Researcher: The target is an SRPBCC domain-containing protein from Bacteroidota, possibly just one domain of it.

Target sequence: MLFEFLSTPSGLSEWFCDDVNIRNGIYTFIWDGQLQQARLLKTIDDHLVRFQWVDKTDGSYFEFRIQRDDLTNDISLIVTDFADTASERESSKLLWQSQVEKLMHIIGSIF

Starting nanobody, numbered sequentially: QVQLQESGGGLVQPGGSLRLSCAASGSGVRINAAGWYRQDPGKGRELVALITSGGSTEYAGSVKGRFTISRDNAKNTVYLEMSSLKPEDTAVYYCNALVSSPSLPLILFWGQGTQVTVSS

In silico complex, binder last:
């Protein structure tokens, strides 16, 4: 359930973007009519999906990872945005914070 | 390692009040945003209340005017003040917290839940 919100067009469009289409492993995300494309780098069902923005040539990527703590059984979603500079990392964290807050509005319905 | 500690549940009579707490612990951890969700048996979790990073609050229609969500940044704790409780509020209540620190990625945690029972 949660993984579908991280990996599918219908799921991602509920919180991350206005719309998204997938073709040959390329996700075309749309915000306010503006397109941004990301390449799917890796997926592990119910655990991980990793993307790289196609306009980045520096090895940066972003990733959604689902974890369950073996001791407490708590579930967590870890959002990692690997960027080259501290300024880019801070800006990315603020944007991700905003987007994940949108996910929080719907998260109860997907459990 | 980040952990959430939930507390404040229990058994209460109709019309009563409870205060749920959700405290985050871990080196340098801050709660950016948090929500309380509740689960009826056999259904998904319903959003009850949400407090954003900017301090804006949102409530389910069924709890507006009776429940208040708040955040104490000094204690790294989010509270759900529940008043005028009804039998329909009986559920397991889950804290969901978006946390960060300078050294950690952005993490959205789900707590283990605490039982609230409203019954005569």
């Amino acid at each position: 359930m949660l993984f579908e919100f991280l990996s599918t067009p219908s799921g991602l469009s509920e919180w991350f973007c206005d719309d998204v289409n997938i073709r040959n492993g390329i996700y075309t995300f749309i915000w306010d009519g503006q397109l941004q494309q990301a390449r799917l780098l890796k997926t592990i069902d119910d655990h991980l999906v990793r993307f790289q923005w196609v306009d980045k040539t520096d090895g940066s990527y972003f990733e959604f990872r689902i974890q369950r703590d073996d001791l407490t059984n708590d579930i967590s979603l870890i959002v990692t945005d690997f960027a080259d500079t501290a300024s880019e990392r801070e800006s990315s964290k603020l944007l991700w914070q905003s987007q994940v807050e949108k996910l929080m509005h719907i998260i109860g319905s997907i459990f | 390692q980040v952990q959430l500690q939930e507390s404040g549940g229990g058994l209460v009579q109709p019309g009563g009040s409870l205060r749920l707490s959700c405290a985050a612990s871990g080196s340098g951890v801050r709660i950016n945003a948090a929500g309380w969700y509740r689960q009826d048996p056999g259904k998904g979790r319903e959003l009850v209340a949400l407090i954003t990073s900017g301090g804006s609050t949102e409530y389910a229609g069924s709890v507006k005017g009776r429940f208040t969500i708040s955040r104490d940044n000094a204690k790294n704790t989010v509270y759900l003040e529940m008043s005028s409780l009804k039998p329909e509020d009986t559920a397991v209540y889950y804290c969901n917290a978006l946390v960060s620190s300078p050294s950690l990625p952005l993490i959205l945690f789900w707590g283990q839940g605490t039982q609230v029972t409203v019954s005569s």

Modeller: All structures and outcomes here are computed, and none is measured.

Researcher: What does G35→W do in the binder's CDR1?

Modeller: It is predicted to be harmless, with no real gain. Glycine only grazes target M104, while tryptophan rests against M104 and E101. However, binder A33 and L50 lose M104, so the ring seems to trade contacts. The starting design remains the incumbent.

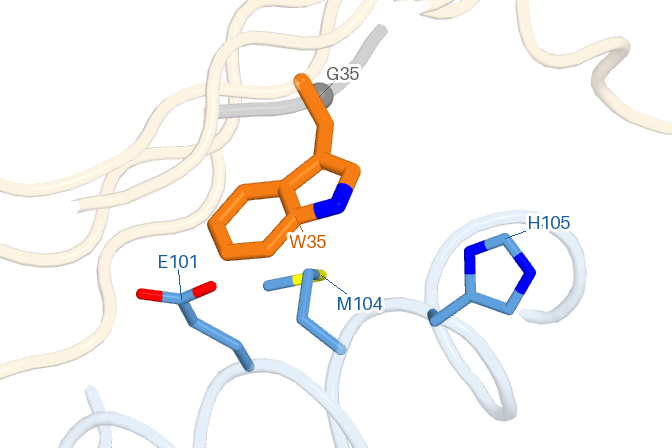
G35→W near target E101, M104 and H105, with the old side chain gray, the new one orange and target residues blue. Throughout, dashed lines are the polar contacts of just the one model drawn; a bond that most other predictions lack is treated as absent in the text.

Researcher: And P105→M, in CDR3?

Modeller: The swap is computed to be neutral and is not kept. Proline lies against target I78; the longer methionine instead reaches D81, S92, K93 and W96. Binder L104 loses its backbone hydrogen bond to target K93, which may help offset the gains.

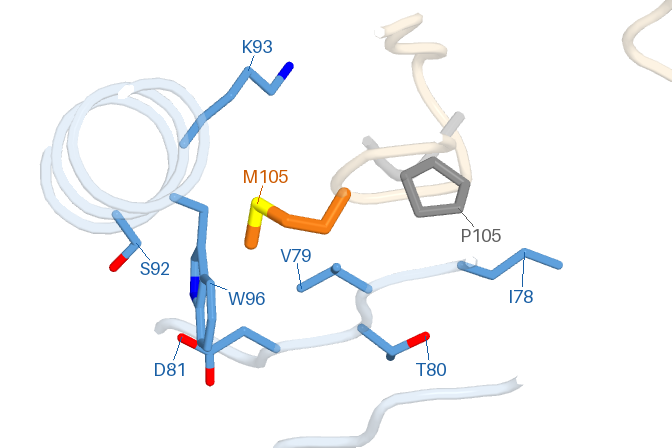
P105→M with target I78, D81, S92, K93 and W96.

Researcher: How about S53→G + L98→G + I107→L?

Modeller: That is predicted to be very harmful, and no reliable binding pose emerges. In the incumbent, CDR2's S53 hydrogen-bonds to target Q97 and E101, while CDR3's L98 touches target Q97 and V100 and its I107 touches target I78. The glycines plausibly strip away both polar and nonpolar support, though no swap can be singled out.

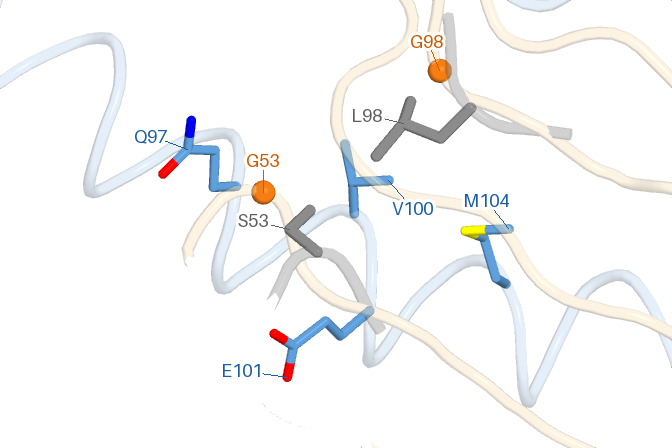
S53→G and L98→G with target Q97, V100, E101 and M104.

Researcher: What about A33→T + L98→V?

Modeller: The pair is computed to be strongly unfavorable. Threonine in CDR1 retains alanine's contacts with target E101 and M104 and adds a hydrogen bond to E101. The shorter valine holds target V100 but loses Q97, and framework Y37 loses its hydrogen bond to the target's M104 backbone. Those losses may outweigh the new bond.

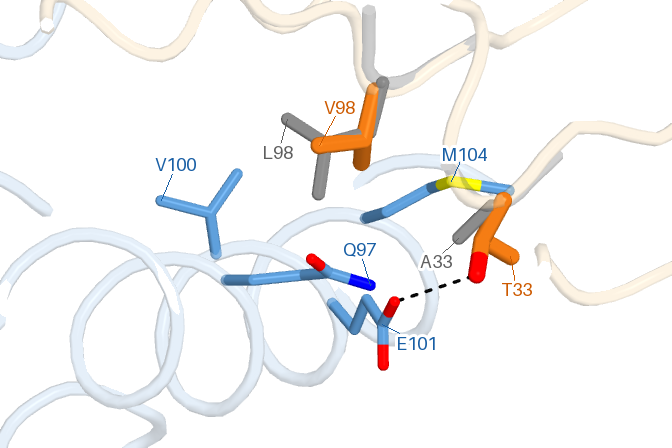
A33→T and L98→V beside target Q97, V100, E101 and M104.

Researcher: How does N32→D + E58→D + L104→E fare?

Modeller: It is predicted to be helpful and becomes the incumbent. D32 preserves CDR1's hydrogen bond to target Q97. In CDR2, D58 still bonds to target H105 but no longer packs against it. CDR3's E104 merely brushes target K93, where leucine made a backbone hydrogen bond. Binder T52 gains contact with target E101, but these small shifts don't clearly explain the improvement.

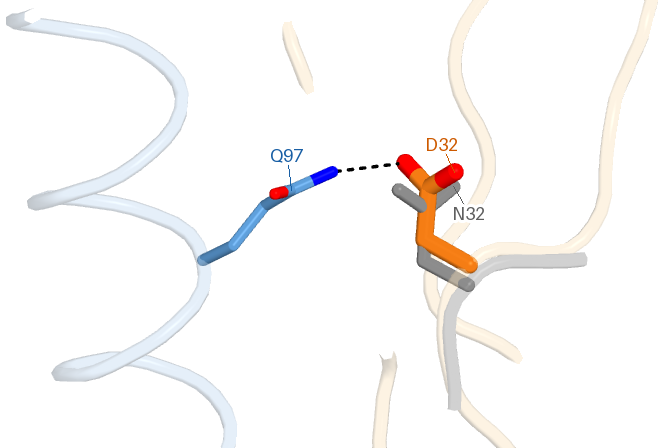
N32→D next to target Q97.

Researcher: What happens with A34→W + T52→R + I107→F?

Modeller: The variant is computed to be highly unfavorable. CDR1 position 34 hardly reaches target M104 with either side chain, and phenylalanine meets target I78 as isoleucine did. Arginine in CDR2 turns threonine's contact with target E101 into a salt bridge, but binder S53 loses its hydrogen bonds to E101 and binder L108 loses target V100. The added bulk may disturb the fit.

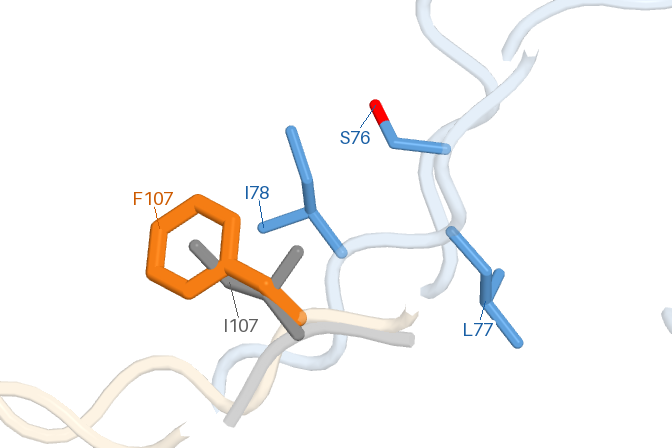
I107→F beside target S76, L77 and I78.

Researcher: And S101→G + F109→V, both in CDR3?

Modeller: Together they are computed to be favorable, giving a new incumbent. Serine only skimmed target K93, and glycine has no lasting contact. Valine sits against target S76 as phenylalanine did. Binder S100 now hydrogen-bonds to K93 and binder L106 leans on it, although framework W110 and Q112 each lose some contact. Glycine's flexibility may let the loop settle, but neither swap is isolated.

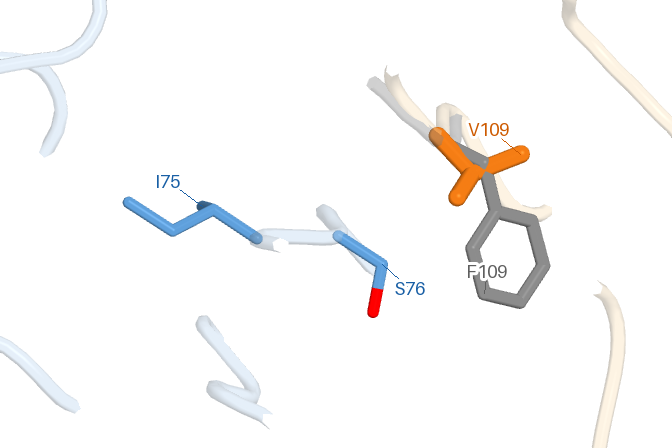
F109→V near target I75 and S76.

Researcher: What if phenylalanine returns, in I107→G + V109→F?

Modeller: This is predicted to be harmless but no better, so V109 stays. Glycine gives up nearly all contact with target I78, while phenylalanine covers both I78 and valine's partner, S76. The ring may be standing in for the missing isoleucine.

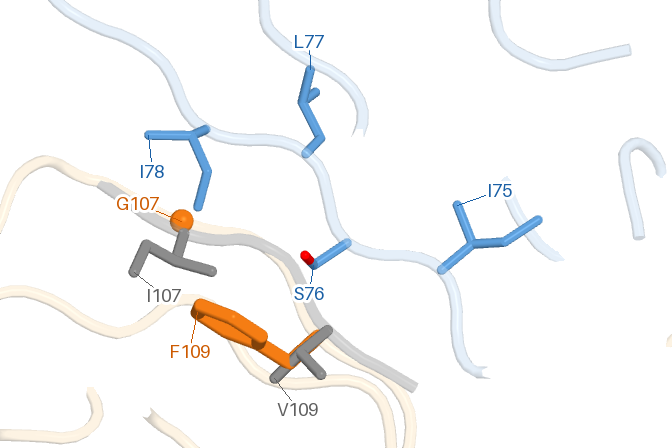
I107→G and V109→F along target I75, S76, L77 and I78.

Researcher: How about A34→I + L50→K + L108→G?

Modeller: A very harmful effect is predicted, with no dependable pose. A34 had little contact, but CDR2's L50 lay against target M104 and H105. L108 in CDR3 paired its backbone with target L77 and set its side chain against V100 and M104. Replacing these leucines with a charge and a gap probably deprives a hydrophobic patch of its cover.

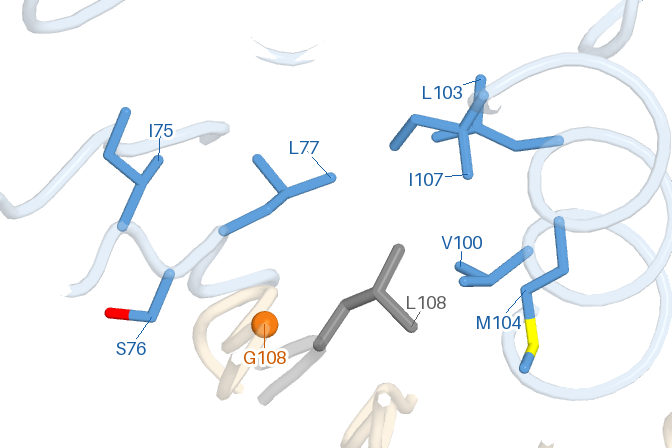
L108→G laid onto the earlier pose, with target L77, V100, L103, M104 and I107.

Researcher: What does G35→I do?

Modeller: It is computed to be unfavorable. Isoleucine makes fuller contact with target M104 than glycine, but framework R45 loses target G108, backbone hydrogen bond included, and Y37 loses target I107. Since tryptophan was tolerated here, size alone is an unlikely cause; branching near the backbone may matter.

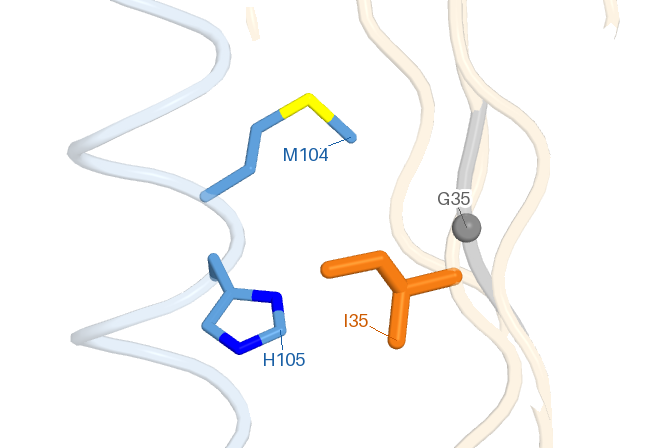
G35→I by target M104 and H105.

Researcher: And L98→V + S100→R?

Modeller: The combination is predicted to be severely harmful. Valine keeps target V100 and trades Q97 for M104, which binder L108 loses. Arginine replaces serine's hydrogen bond to target K93 with a positive charge beside that lysine. Repulsion is plausible, but L98→V appeared in another poor variant and may contribute.

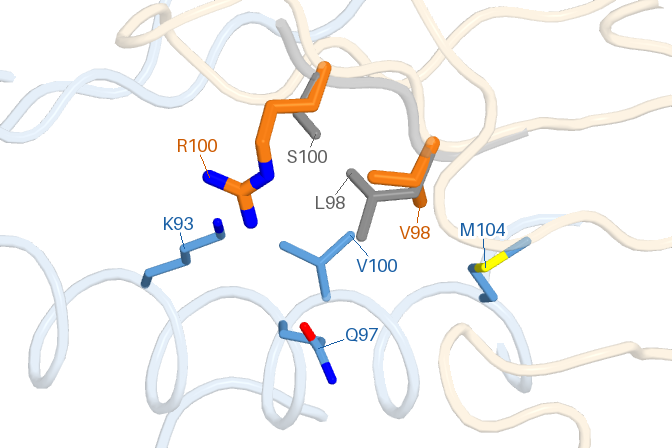
L98→V and S100→R with target K93, Q97, V100 and M104.

Researcher: What about A33→L?

Modeller: This swap is predicted to be helpful and joins the incumbent. Alanine touched target E101 and M104; leucine also reaches Q97 and V100, apparently covering more of the helix's nonpolar surface. Binder R30 gains a salt bridge to target E90, while binder D32 loses its hydrogen bond to Q97.

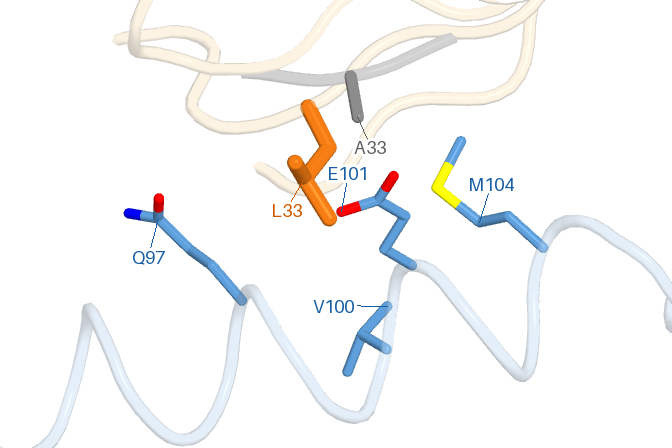
A33→L against target Q97, V100, E101 and M104.

Researcher: How does D32→N + D58→K + I107→V compare?

Modeller: It is computed to be unfavorable. Asparagine loosens contact with target Q97, and valine retains target I78. Lysine exchanges the hydrogen bond to target H105 for a salt bridge with E101. Meanwhile CDR3 loses hydrogen bonds to target R89 and K93, possibly because the binder's lower negative charge suits those basic residues less.

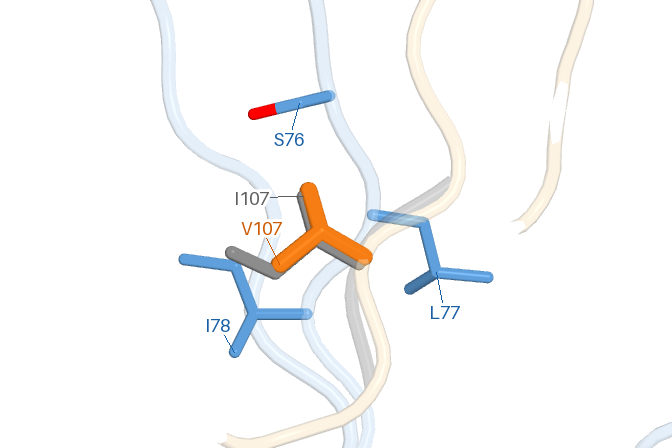
I107→V alongside target S76, L77 and I78.

Researcher: And R30→H + L108→R?

Modeller: They are predicted to be very harmful, leaving no trustworthy pose. Histidine replaces the CDR1 arginine that paired with target E90. The new arginine would put a charge where leucine nestled among target L77, V100 and M104. Burying that charge is the likelier problem, though the swaps come together.

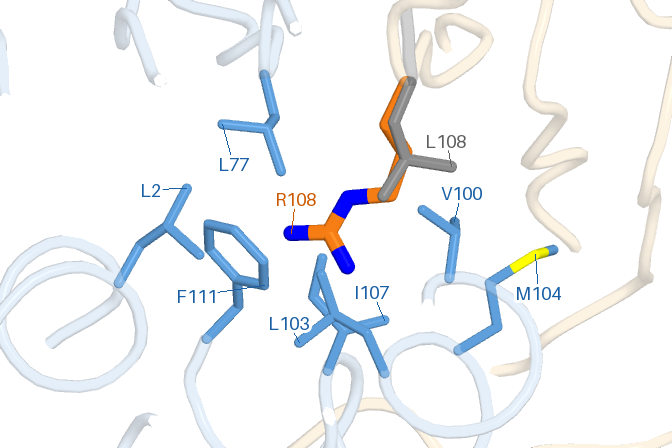
L108→R laid onto the earlier pose, amid target L77, V100, L103, M104, I107 and F111.

Researcher: What comes of A34→V + D58→N?

Modeller: The result is computed to be neutral, so the incumbent stands. Valine, like alanine, scarcely meets target M104. Asparagine touches target H105 without aspartate's hydrogen bond, and binder R30 loses its salt bridge to target E90 along with its closeness to like-charged K93. Neither lost bond seems essential.

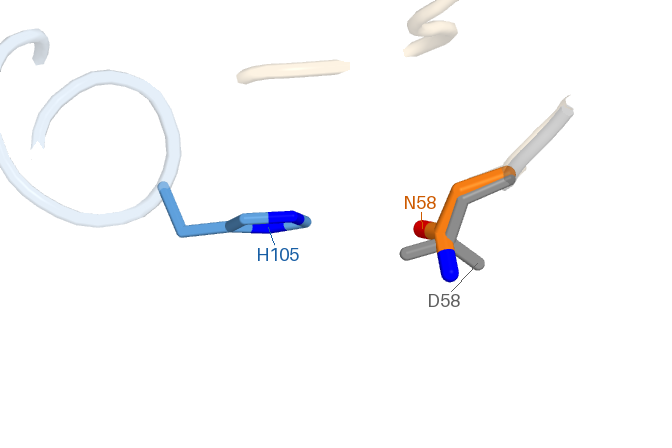
D58→N next to target H105.

Researcher: How about L50→F + S53→N + L108→Q?

Modeller: This variant is computed to be strongly unfavorable, without a convincing pose. L50 lay against target E101 and M104, and S53 bonded to target Q97; larger replacements may crowd that helix. Glutamine would also bring a polar amide into the hydrophobic site at target L77, V100 and M104. Every variant replacing L108 loses the pose, though each carries other swaps.

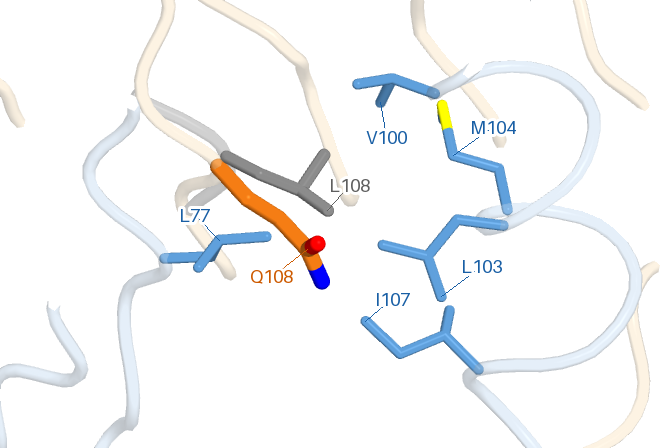
L108→Q laid onto the earlier pose, among target L77, V100, L103, M104 and I107.

Researcher: And L106→M, in CDR3?

Modeller: It is predicted to be harmless, without enough benefit to keep. Methionine preserves leucine's backbone hydrogen bond with target V79 and its contacts with K93 and W96, adding some packing against V79. Either hydrophobic side chain appears to fit.

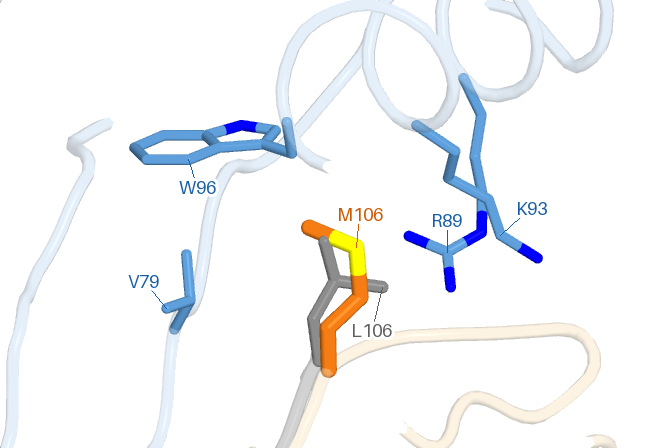
L106→M with target V79, R89, K93 and W96.

Researcher: Which design comes out best overall?

Modeller: The one carrying N32→D + A33→L + E58→D + S101→G + L104→E + F109→V. Relative to the start, the set is computed to be strongly favorable, with a confidently modelled interface.

Its sequence: QVQLQESGGGLVQPGGSLRLSCAASGSGVRIDLAGWYRQDPGKGRELVALITSGGSTDYAGSVKGRFTISRDNAKNTVYLEMSSLKPEDTAVYYCNALVSGPSEPLILVWGQGTQVTVSS

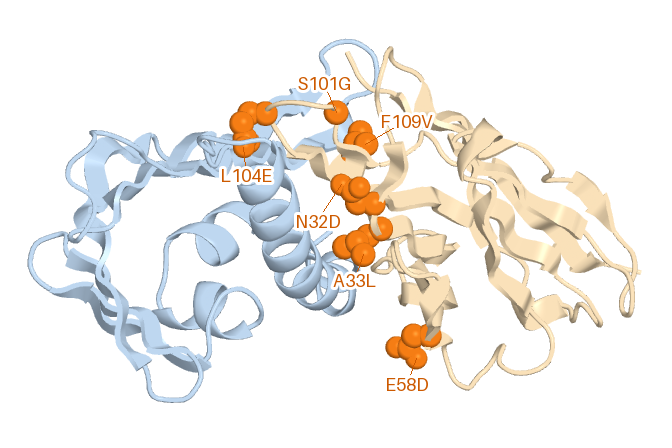
The whole final complex, target pale blue and binder pale orange, with side chains that differ from the start as orange spheres.

Researcher: So what does this target want from a binder?

Modeller: The predictions favor a CDR3 that pairs with the target's strand, binder L106 and L108 making backbone bonds to V79 and L77. They favor hydrophobic cover for the helix around target V100 and M104, from leucines at binder positions 33, 50, 98 and 108, supported by framework Y37. Of these, only L33 has its benefit isolated.

Around that core, they favor small polar side chains, with binder S53 at target Q97 and S100 at target K93, and an acidic E104, which forms a salt bridge with target R89 in the final model. Position 106 accepts leucine or methionine, and 58 appears to tolerate aspartate or asparagine.

They disfavor isoleucine at binder position 35 and, on evidence from combined swaps, shortening L98, placing glycine or a polar or charged residue at 108, and adding positive charge beside target K93. A new salt bridge or hydrogen bond is no predicted gain when it comes with the loss of the surrounding fit.